# Ranking minibinder variants against a bacterial XRE family regulator

A tryptophan was the most distinctive residue of this site, a largely helical patch on a bacterial XRE family transcriptional regulator.

Target sequence: MIIGYSEDDIPFQSRITYPMIRWIRLSKNLTQEQFGQACRIDQSVLTRIETGEIDLSLNYESRILKGCKRLNISDHTIQSIKELVQQTGE

Starting minibinder, 90 residues: QNMTPEEALEALIEEQENSDDKKVRKIAKKLRKDAAKLKKAKTKEEIDQYADAVSVGLYMFQDYLKKEGMFGSFPAIPKVLDYLLKLRAQ

Co-folded model of the target and the binder:
């Protein structure tokens, strides 16, 4: 169901959501500390982003996407995770 | 039994495609598509991205098994994950 898309004007769309981040990290079998190093995000902050305790701001999203490039996590993998999270609610 | 990692992955997919759980069936369906693409992969980049995608599906199955108290019921999952790591390292 695509309720949220038709509700308002969204000038920018997020490429990732916080439920995706754990799976993005696990695609390369990484701990939160290892993934945080690649993203230039402190491990304790990354933990809270993954749970939604800290908002996934544009700045954090940019750092995570740059970390993905450093780790060779492909756009295909990110899209695959997005589809699975949407289909499973995980 | 002396299953190869590829045979073990196929057996898991076949079993989980018939699961009573709709979320599990969706994960298995996506896993089948990614595994088929991995089998056809010819370049390092293709192998990396499809092995990553298959790994995510397996981690999602592991989380399902942990929630159901069945974590040790599929010893093949760790073996397939290890195989996928080695495949990416070639």
């Amino acid at each position: 169901m695509i309720i949220g898309y038709s509700e308002d004007d969204i000038p920018f769309q997020s490429r990732i959501t916080y439920p995706m981040i754990r799976w993005i990290r696990l695609s390369k079998n990484l701990t939160q500390e290892q993934f945080g190093q690649a993203c230039r995000i402190d491990q304790s902050v990354l933990t809270r982003i993954e749970t939604g305790e800290i908002d996934l701001s544009l700045n954090y999203e940019s750092r995570i996407l740059k970390g993905c490039k450093r780790l060779n996590i492909s756009d295909h993998t990110i899209q695959s995770i997005k589809e699975l999270v949407q289909q499973t609610g995980e | 039994q002396n299953m190869t990692p590829e045979e073990a992955l196929e057996a898991l997919i076949e079993e989980q495609e018939n699961s009573d759980d709709k979320k599990v069936r969706k994960i298995a369906k996506k896993l089948r598509k990614d595994a088929a693409k991995l089998k056809k992969a010819k370049t390092k980049e293709e192998i990396d991205q499809y092995a990553d995608a298959v790994s995510v599906g397996l981690y999602m199955f592991q989380d399902y098994l942990k929630k159901e108290g069945m974590f040790g019921s599929f010893p093949a999952i760790p073996k397939v994950l290890d195989y996928l790591l080695k495949l990416r390292a070639q």

Every structure described here, and every gain, loss or tie, was a computational estimate rather than a measurement.

In the starting model, the binder's third helix lay across that tryptophan, Trp23, and the target's Leu26, Ile81 and Leu84, with the second and fourth helices adding contacts. Each design was made from the best design so far and compared with it. All mutations were in the binder.

1. Lys26→Glu + Met60→Gly. Lys26, in helix 2, grazed target Gln87, while Met60, in helix 3, rested against target Trp23 and Leu84. The prediction: a far worse binder. No reliable pose emerged. Glycine removes the side chain and tends to loosen helices, a plausible cause, although the charge reversal may have contributed.

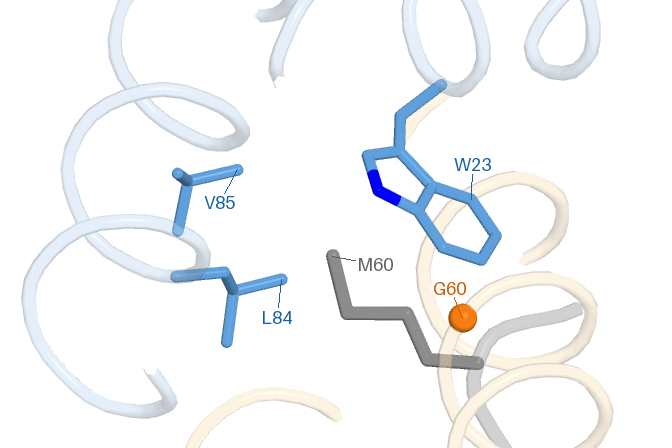
Met60→Gly laid onto the earlier design's pose, with the old side chain gray, the new residue orange, and target Trp23, Leu84 and Val85 blue. Only one of the repeated predictions is pictured each time, with dashes for its possible hydrogen bonds; only those that persist from model to model count as bonds in the text.

2. Ser55→Asp + Lys67→Tyr. In helix 3, Ser55 brushed target Ser27 and Lys67 formed a salt bridge with target Glu90. With both mutations, the binder was expected to bind much less tightly. It could not be placed with confidence. Losing the ion pair or forcing a carboxylate against the target could each have been responsible.

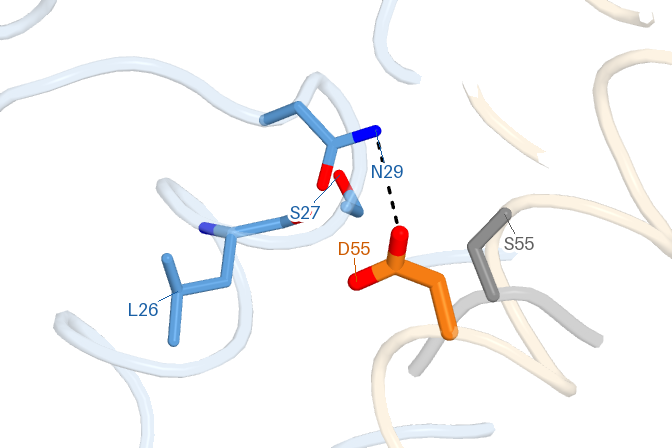
Ser55→Asp beside target Leu26, Ser27 and Asn29.

3. Leu85→Lys. Leu85, in helix 4, leaned on target Asn29. This binder was predicted to roughly match the best design so far, and the mutation was not kept. Lysine only skimmed Asn29, suggesting that close packing here mattered little.

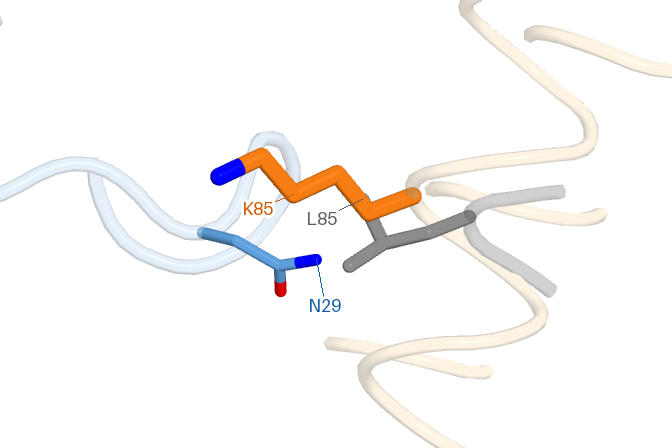
Leu85→Lys beside target Asn29.

4. Asp34→Ala + Val56→Ile. Asp34, in helix 2, had no consistent target partner, while Val56, in helix 3, sat against target Ser27 and Ile81. The prediction was that, if tested, this design should come out behind the best design so far. Its pose was uncertain. Isoleucine's extra carbon may have crowded a snug spot, but neither mutation was tried alone.

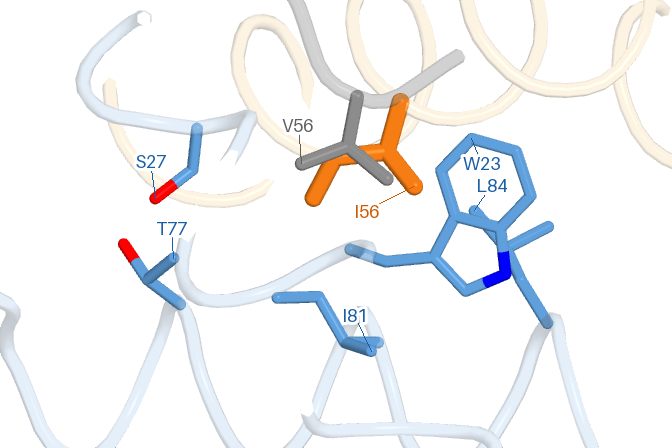
Val56→Ile among target Trp23, Ser27, Thr77, Ile81 and Leu84.

5. Ala53→Lys + Asp63→Leu. In helix 3, Ala53 made no lasting target contact, whereas Asp63 paired with target Arg22 and touched Trp23. This variant's modelled engagement with the target faded sharply. No dependable pose remained. A lysine may have been hard to bury, or leucine may have been a poor neighbor for the target's arginine.

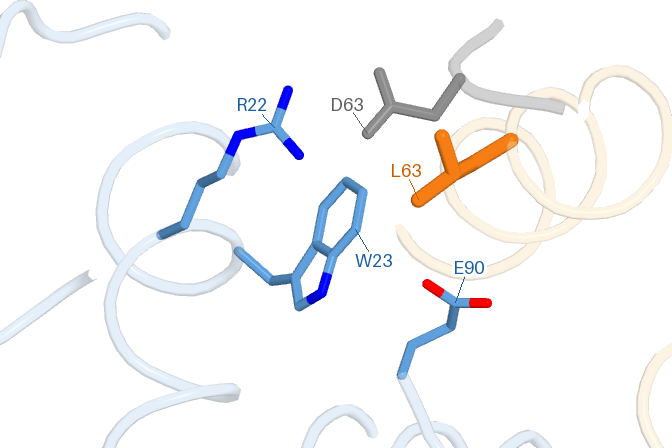
Asp63→Leu with target Arg22, Trp23 and Glu90.

6. Ile27→Trp. Ile27, in helix 2, lay against target Thr88. For predicted binding, the mutation was about neutral, and it was left behind. The ring only brushed target Leu84 and Gln87. Elsewhere, binder Asp34 gained a hydrogen bond to target His76 and binder Val56 reached target Trp23, while binder Asp63 lost its salt bridge, so gains and losses perhaps cancelled.

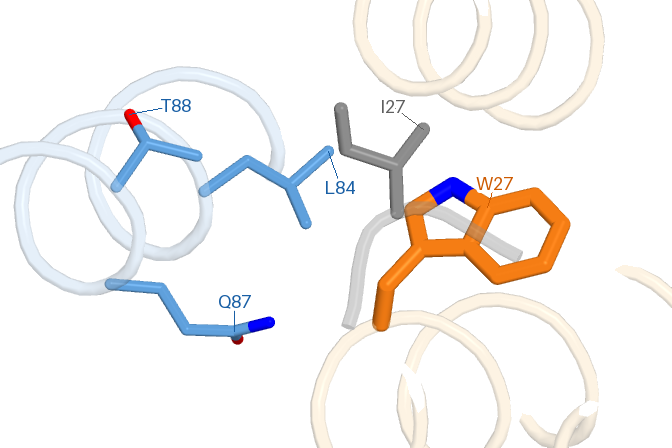
Ile27→Trp near target Leu84, Gln87 and Thr88.

7. Met60→Ser. This replaced only the methionine lying on target Trp23 and Leu84. The computed result: a far worse binder. There was no trustworthy pose, but a short, polar serine presumably could not cover the nonpolar surface that methionine had reached.

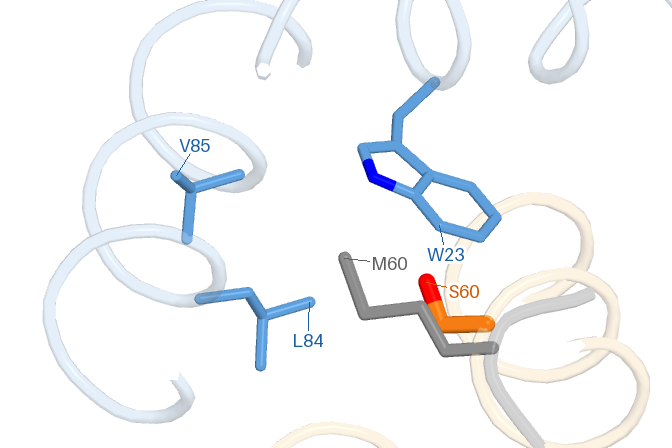
Met60→Ser laid onto the earlier design's pose, with target Trp23, Leu84 and Val85.

8. Gln49→Thr + Met60→Ser. Gln49, early in helix 3, touched target His76, and Met60 met target Trp23 and Leu84. With this pair, the binder was expected to hold on far less tightly. Its placement was unresolved. Met60→Ser had already produced a large drop alone, so threonine's effect could not be read.

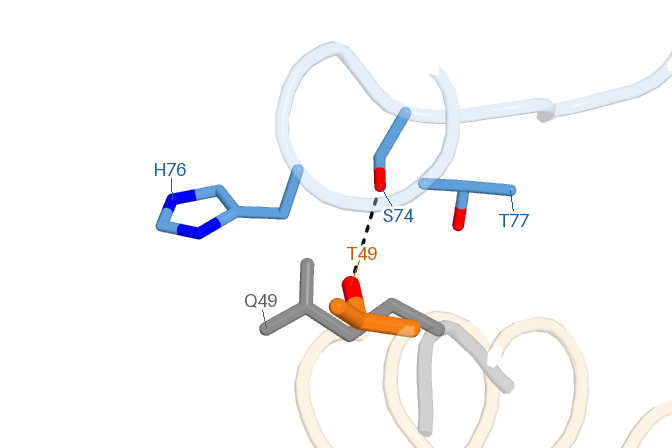
Gln49→Thr near target Ser74, His76 and Thr77.

9. Ile27→Leu. The side chain next to target Thr88 was exchanged for its isomer. In a test, this design would be expected to trail the best design so far. No convincing pose was obtained, so contacts could not explain why leucine hurt where tryptophan had been tolerated.

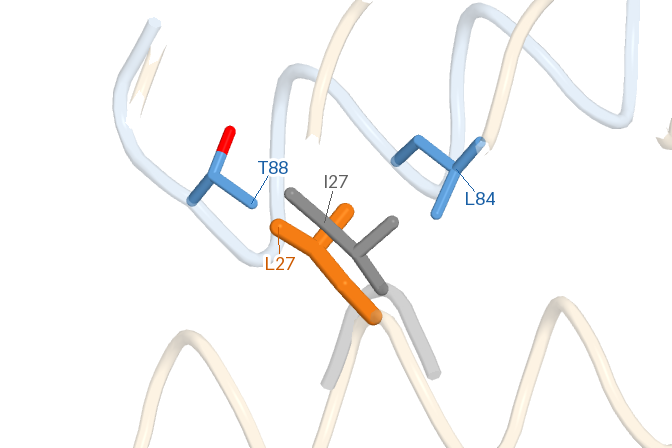
Ile27→Leu near target Leu84 and Thr88.

10. Met60→Ala. The side chain contacting target Trp23 and Leu84 was trimmed to a methyl group. Predicted engagement with the target fell steeply, and the binder had no well-defined pose. Alanine is nonpolar and favors helices, so the shared problem at this position was probably lost reach and packing.

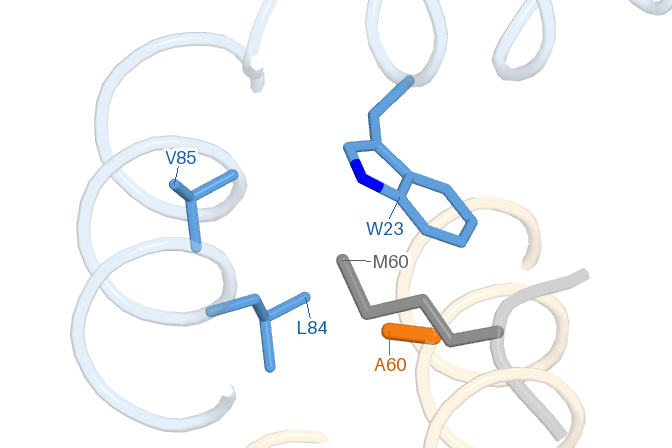
Met60→Ala with target Trp23, Leu84 and Val85.

11. Arg88→Glu. Arg88, in helix 4, sat close to another positive charge, target Lys28. As far as computed binding went, the reversal was strongly detrimental. No pose could be trusted. Simple charge pairing would have suggested the opposite, and the starting contacts did not explain the result.

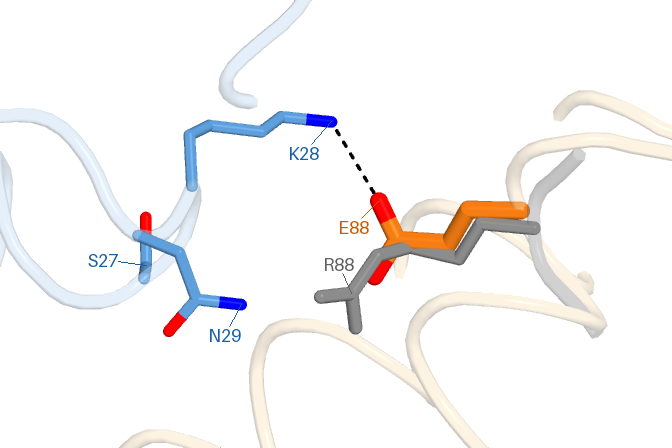
Arg88→Glu beside target Ser27, Lys28 and Asn29.

12. Lys30→Leu. Lys30, in helix 2, hydrogen-bonded to target Ser80 and lay along Leu84. This binder was predicted to outbind the best design so far by a wide margin, and took its place. Leucine nestled against target Glu83 and Leu84. Binder Lys33 now formed a salt bridge with Glu83, and binder Asp34 hydrogen-bonded to target His76 and Ser80. Better seating of helix 2 apparently outweighed losses elsewhere, including the bridge from binder Asp63 to target Arg22.

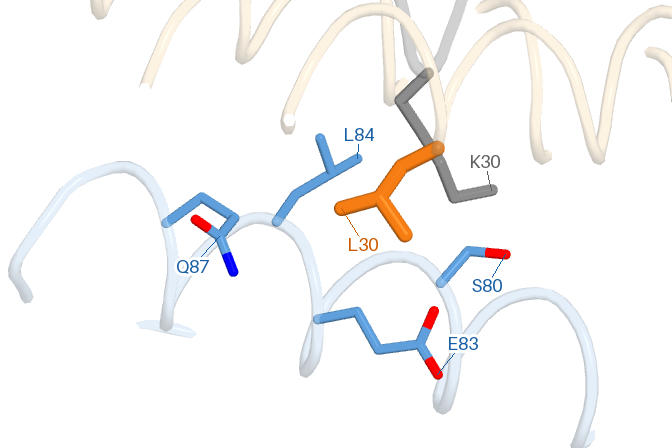
Lys30→Leu among target Ser80, Glu83, Leu84 and Gln87.

13. Ile27→Arg. In the Leu30 design, Ile27 rested on target Leu84 and Gln87. The prediction: a much worse binder. Arginine touched target Leu84 and Thr88, but binder Lys33 lost its salt bridge, and binder Lys37 and Gln49 came away from target His76 and Ser74, respectively. The mutation may have disturbed how this particular design sat.

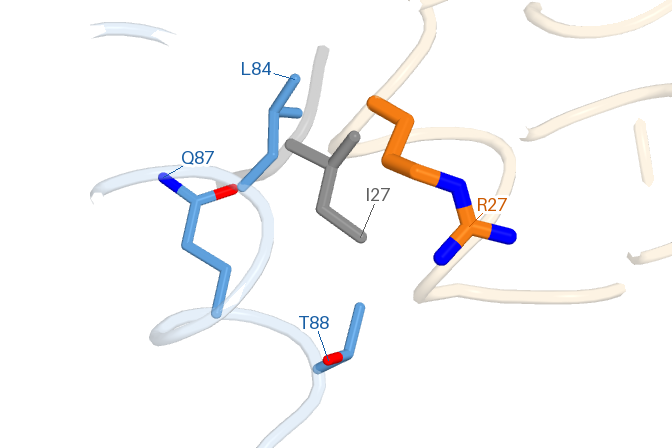
Ile27→Arg near target Leu84, Gln87 and Thr88.

14. Ala53→Leu. Ala53, in helix 3, only just reached target His76, Thr77 and Ser80. With leucine, the binder was expected to bind more tightly, and the mutation was carried forward alongside Leu30. The larger side chain pressed against target Thr77 and Ser80, probably filling spare room. Binder Tyr59 regained target Leu26 and binder Asp63 regained target Arg22, although helix 2 gave up its contacts with target Glu83.

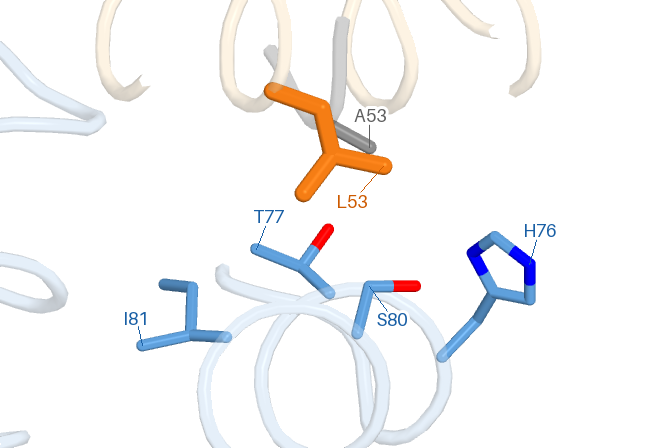
Ala53→Leu among target His76, Thr77, Ser80 and Ile81.

15. Gln49→Asn. Gln49 by now hydrogen-bonded to target Ser74 and His76 and lay against the histidine. The mutant about matched the best design so far in predicted binding and was not adopted. The shorter amide kept only the bond to Ser74, suggesting that this residue's hold on His76 was dispensable.

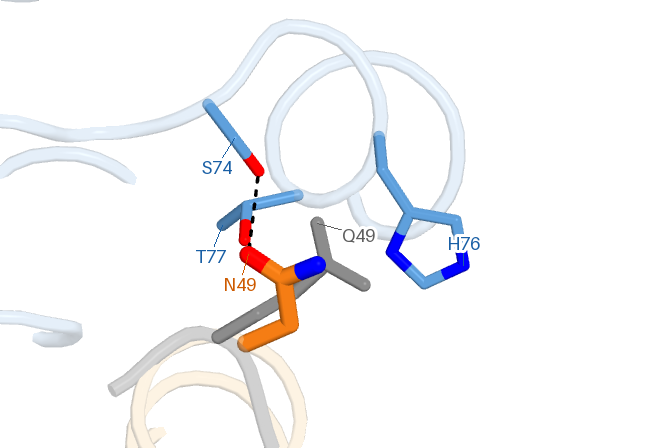
Gln49→Asn near target Ser74, His76 and Thr77.

16. Ile27→Arg. This time the binder carried Leu53, and Ile27 touched target Thr88. If tested, the design would be expected to come out level with the best design so far, which stayed in place. Arginine kept that contact and added a salt bridge to target Glu90, while binder Lys23 slipped off Thr88. The different outcome from design 13 probably reflected a differently seated helix.

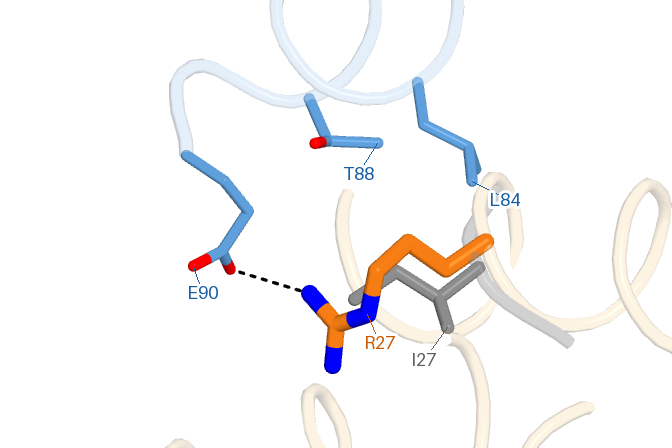
Ile27→Arg near target Leu84, Thr88 and Glu90.

17. Phe71→Leu. Phe71 lay in a binder loop without a regular target partner. Modelled engagement remained about steady, and the mutation was not retained. Leucine made no lasting contact either, which likely explained the indifference.

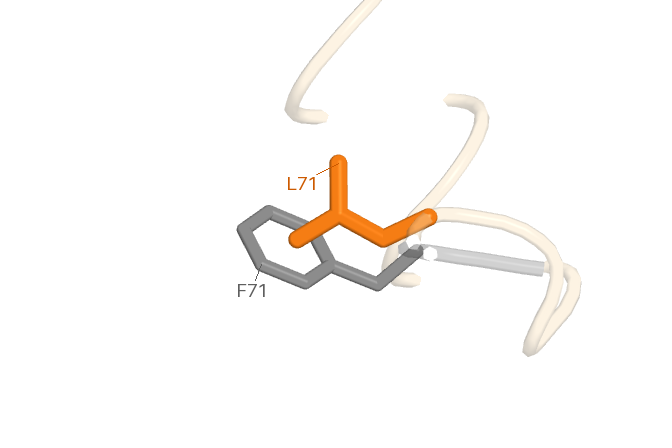
Phe71→Leu, with no target residue close enough to draw.

18. Leu30→Lys + Lys67→Arg. Leu30 sat on target Leu84, and Lys67 paired with target Glu90. For predicted binding, the combination was beneficial, and both mutations were kept. The restored lysine still lay against Leu84, and arginine preserved the salt bridge. Arginine may have offered better pairing geometry, or Leu30 may have mattered less once Leu53 was present, but neither mutation could be credited separately.

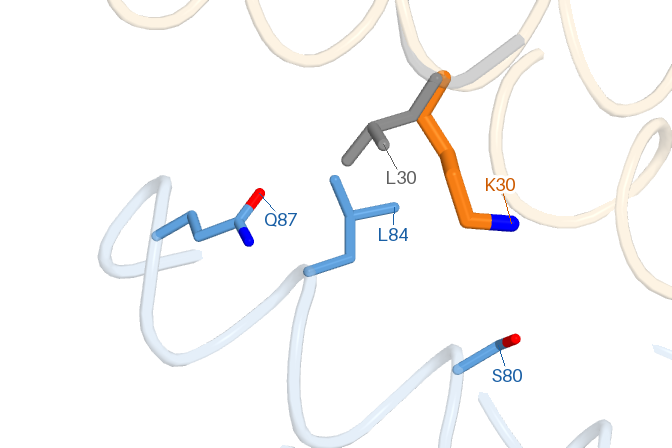
Leu30→Lys near target Ser80, Leu84 and Gln87.

Design 18 was the best overall and was predicted to bind far better than the start. With position 30 back to lysine, it differed from the start only by Ala53→Leu + Lys67→Arg.

Final sequence: QNMTPEEALEALIEEQENSDDKKVRKIAKKLRKDAAKLKKAKTKEEIDQYADLVSVGLYMFQDYLKREGMFGSFPAIPKVLDYLLKLRAQ

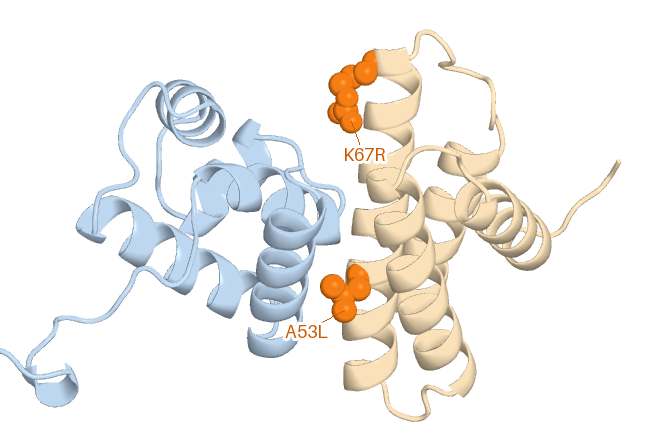
The final complex, with the target pale blue, the binder pale orange and the side chains that differ from the start as orange spheres.

The predictions favored an interface carried by binder helix 3. Its clearest requirement was a long nonpolar side chain at position 60, where methionine covered target Trp23 and Leu84. Leucine was preferred to alanine at 53, against target Thr77 and Ser80. Binder Val56 and Tyr59 completed the packing around the tryptophan. Around that core, binder Asp52, Asp63 and Arg67 paired with target Lys28, Arg22 and Glu90, respectively, though none of these bridges was probed alone, and the one to Arg22 could lapse without an overall loss. Either amide served at binder position 49.

On the binder's flanking helices, the predictions favored keeping Arg88, which in the final model hydrogen-bonded to target Asn29 and the backbone of Ser27, a possible reason for glutamate's poor showing. Position 85 accepted leucine or lysine. Position 30 reached target Leu84 with either of those residues, and substitutions there and at 27 were best judged in the context of each design. The changes to avoid were small residues at 60, glutamate at 88 and leucine at 27, with arginine at 27 offering a tie at best. Lys53, Asp55, Ile56, Leu63 and Tyr67 in the binder also deserved caution, although each was seen only alongside another mutation.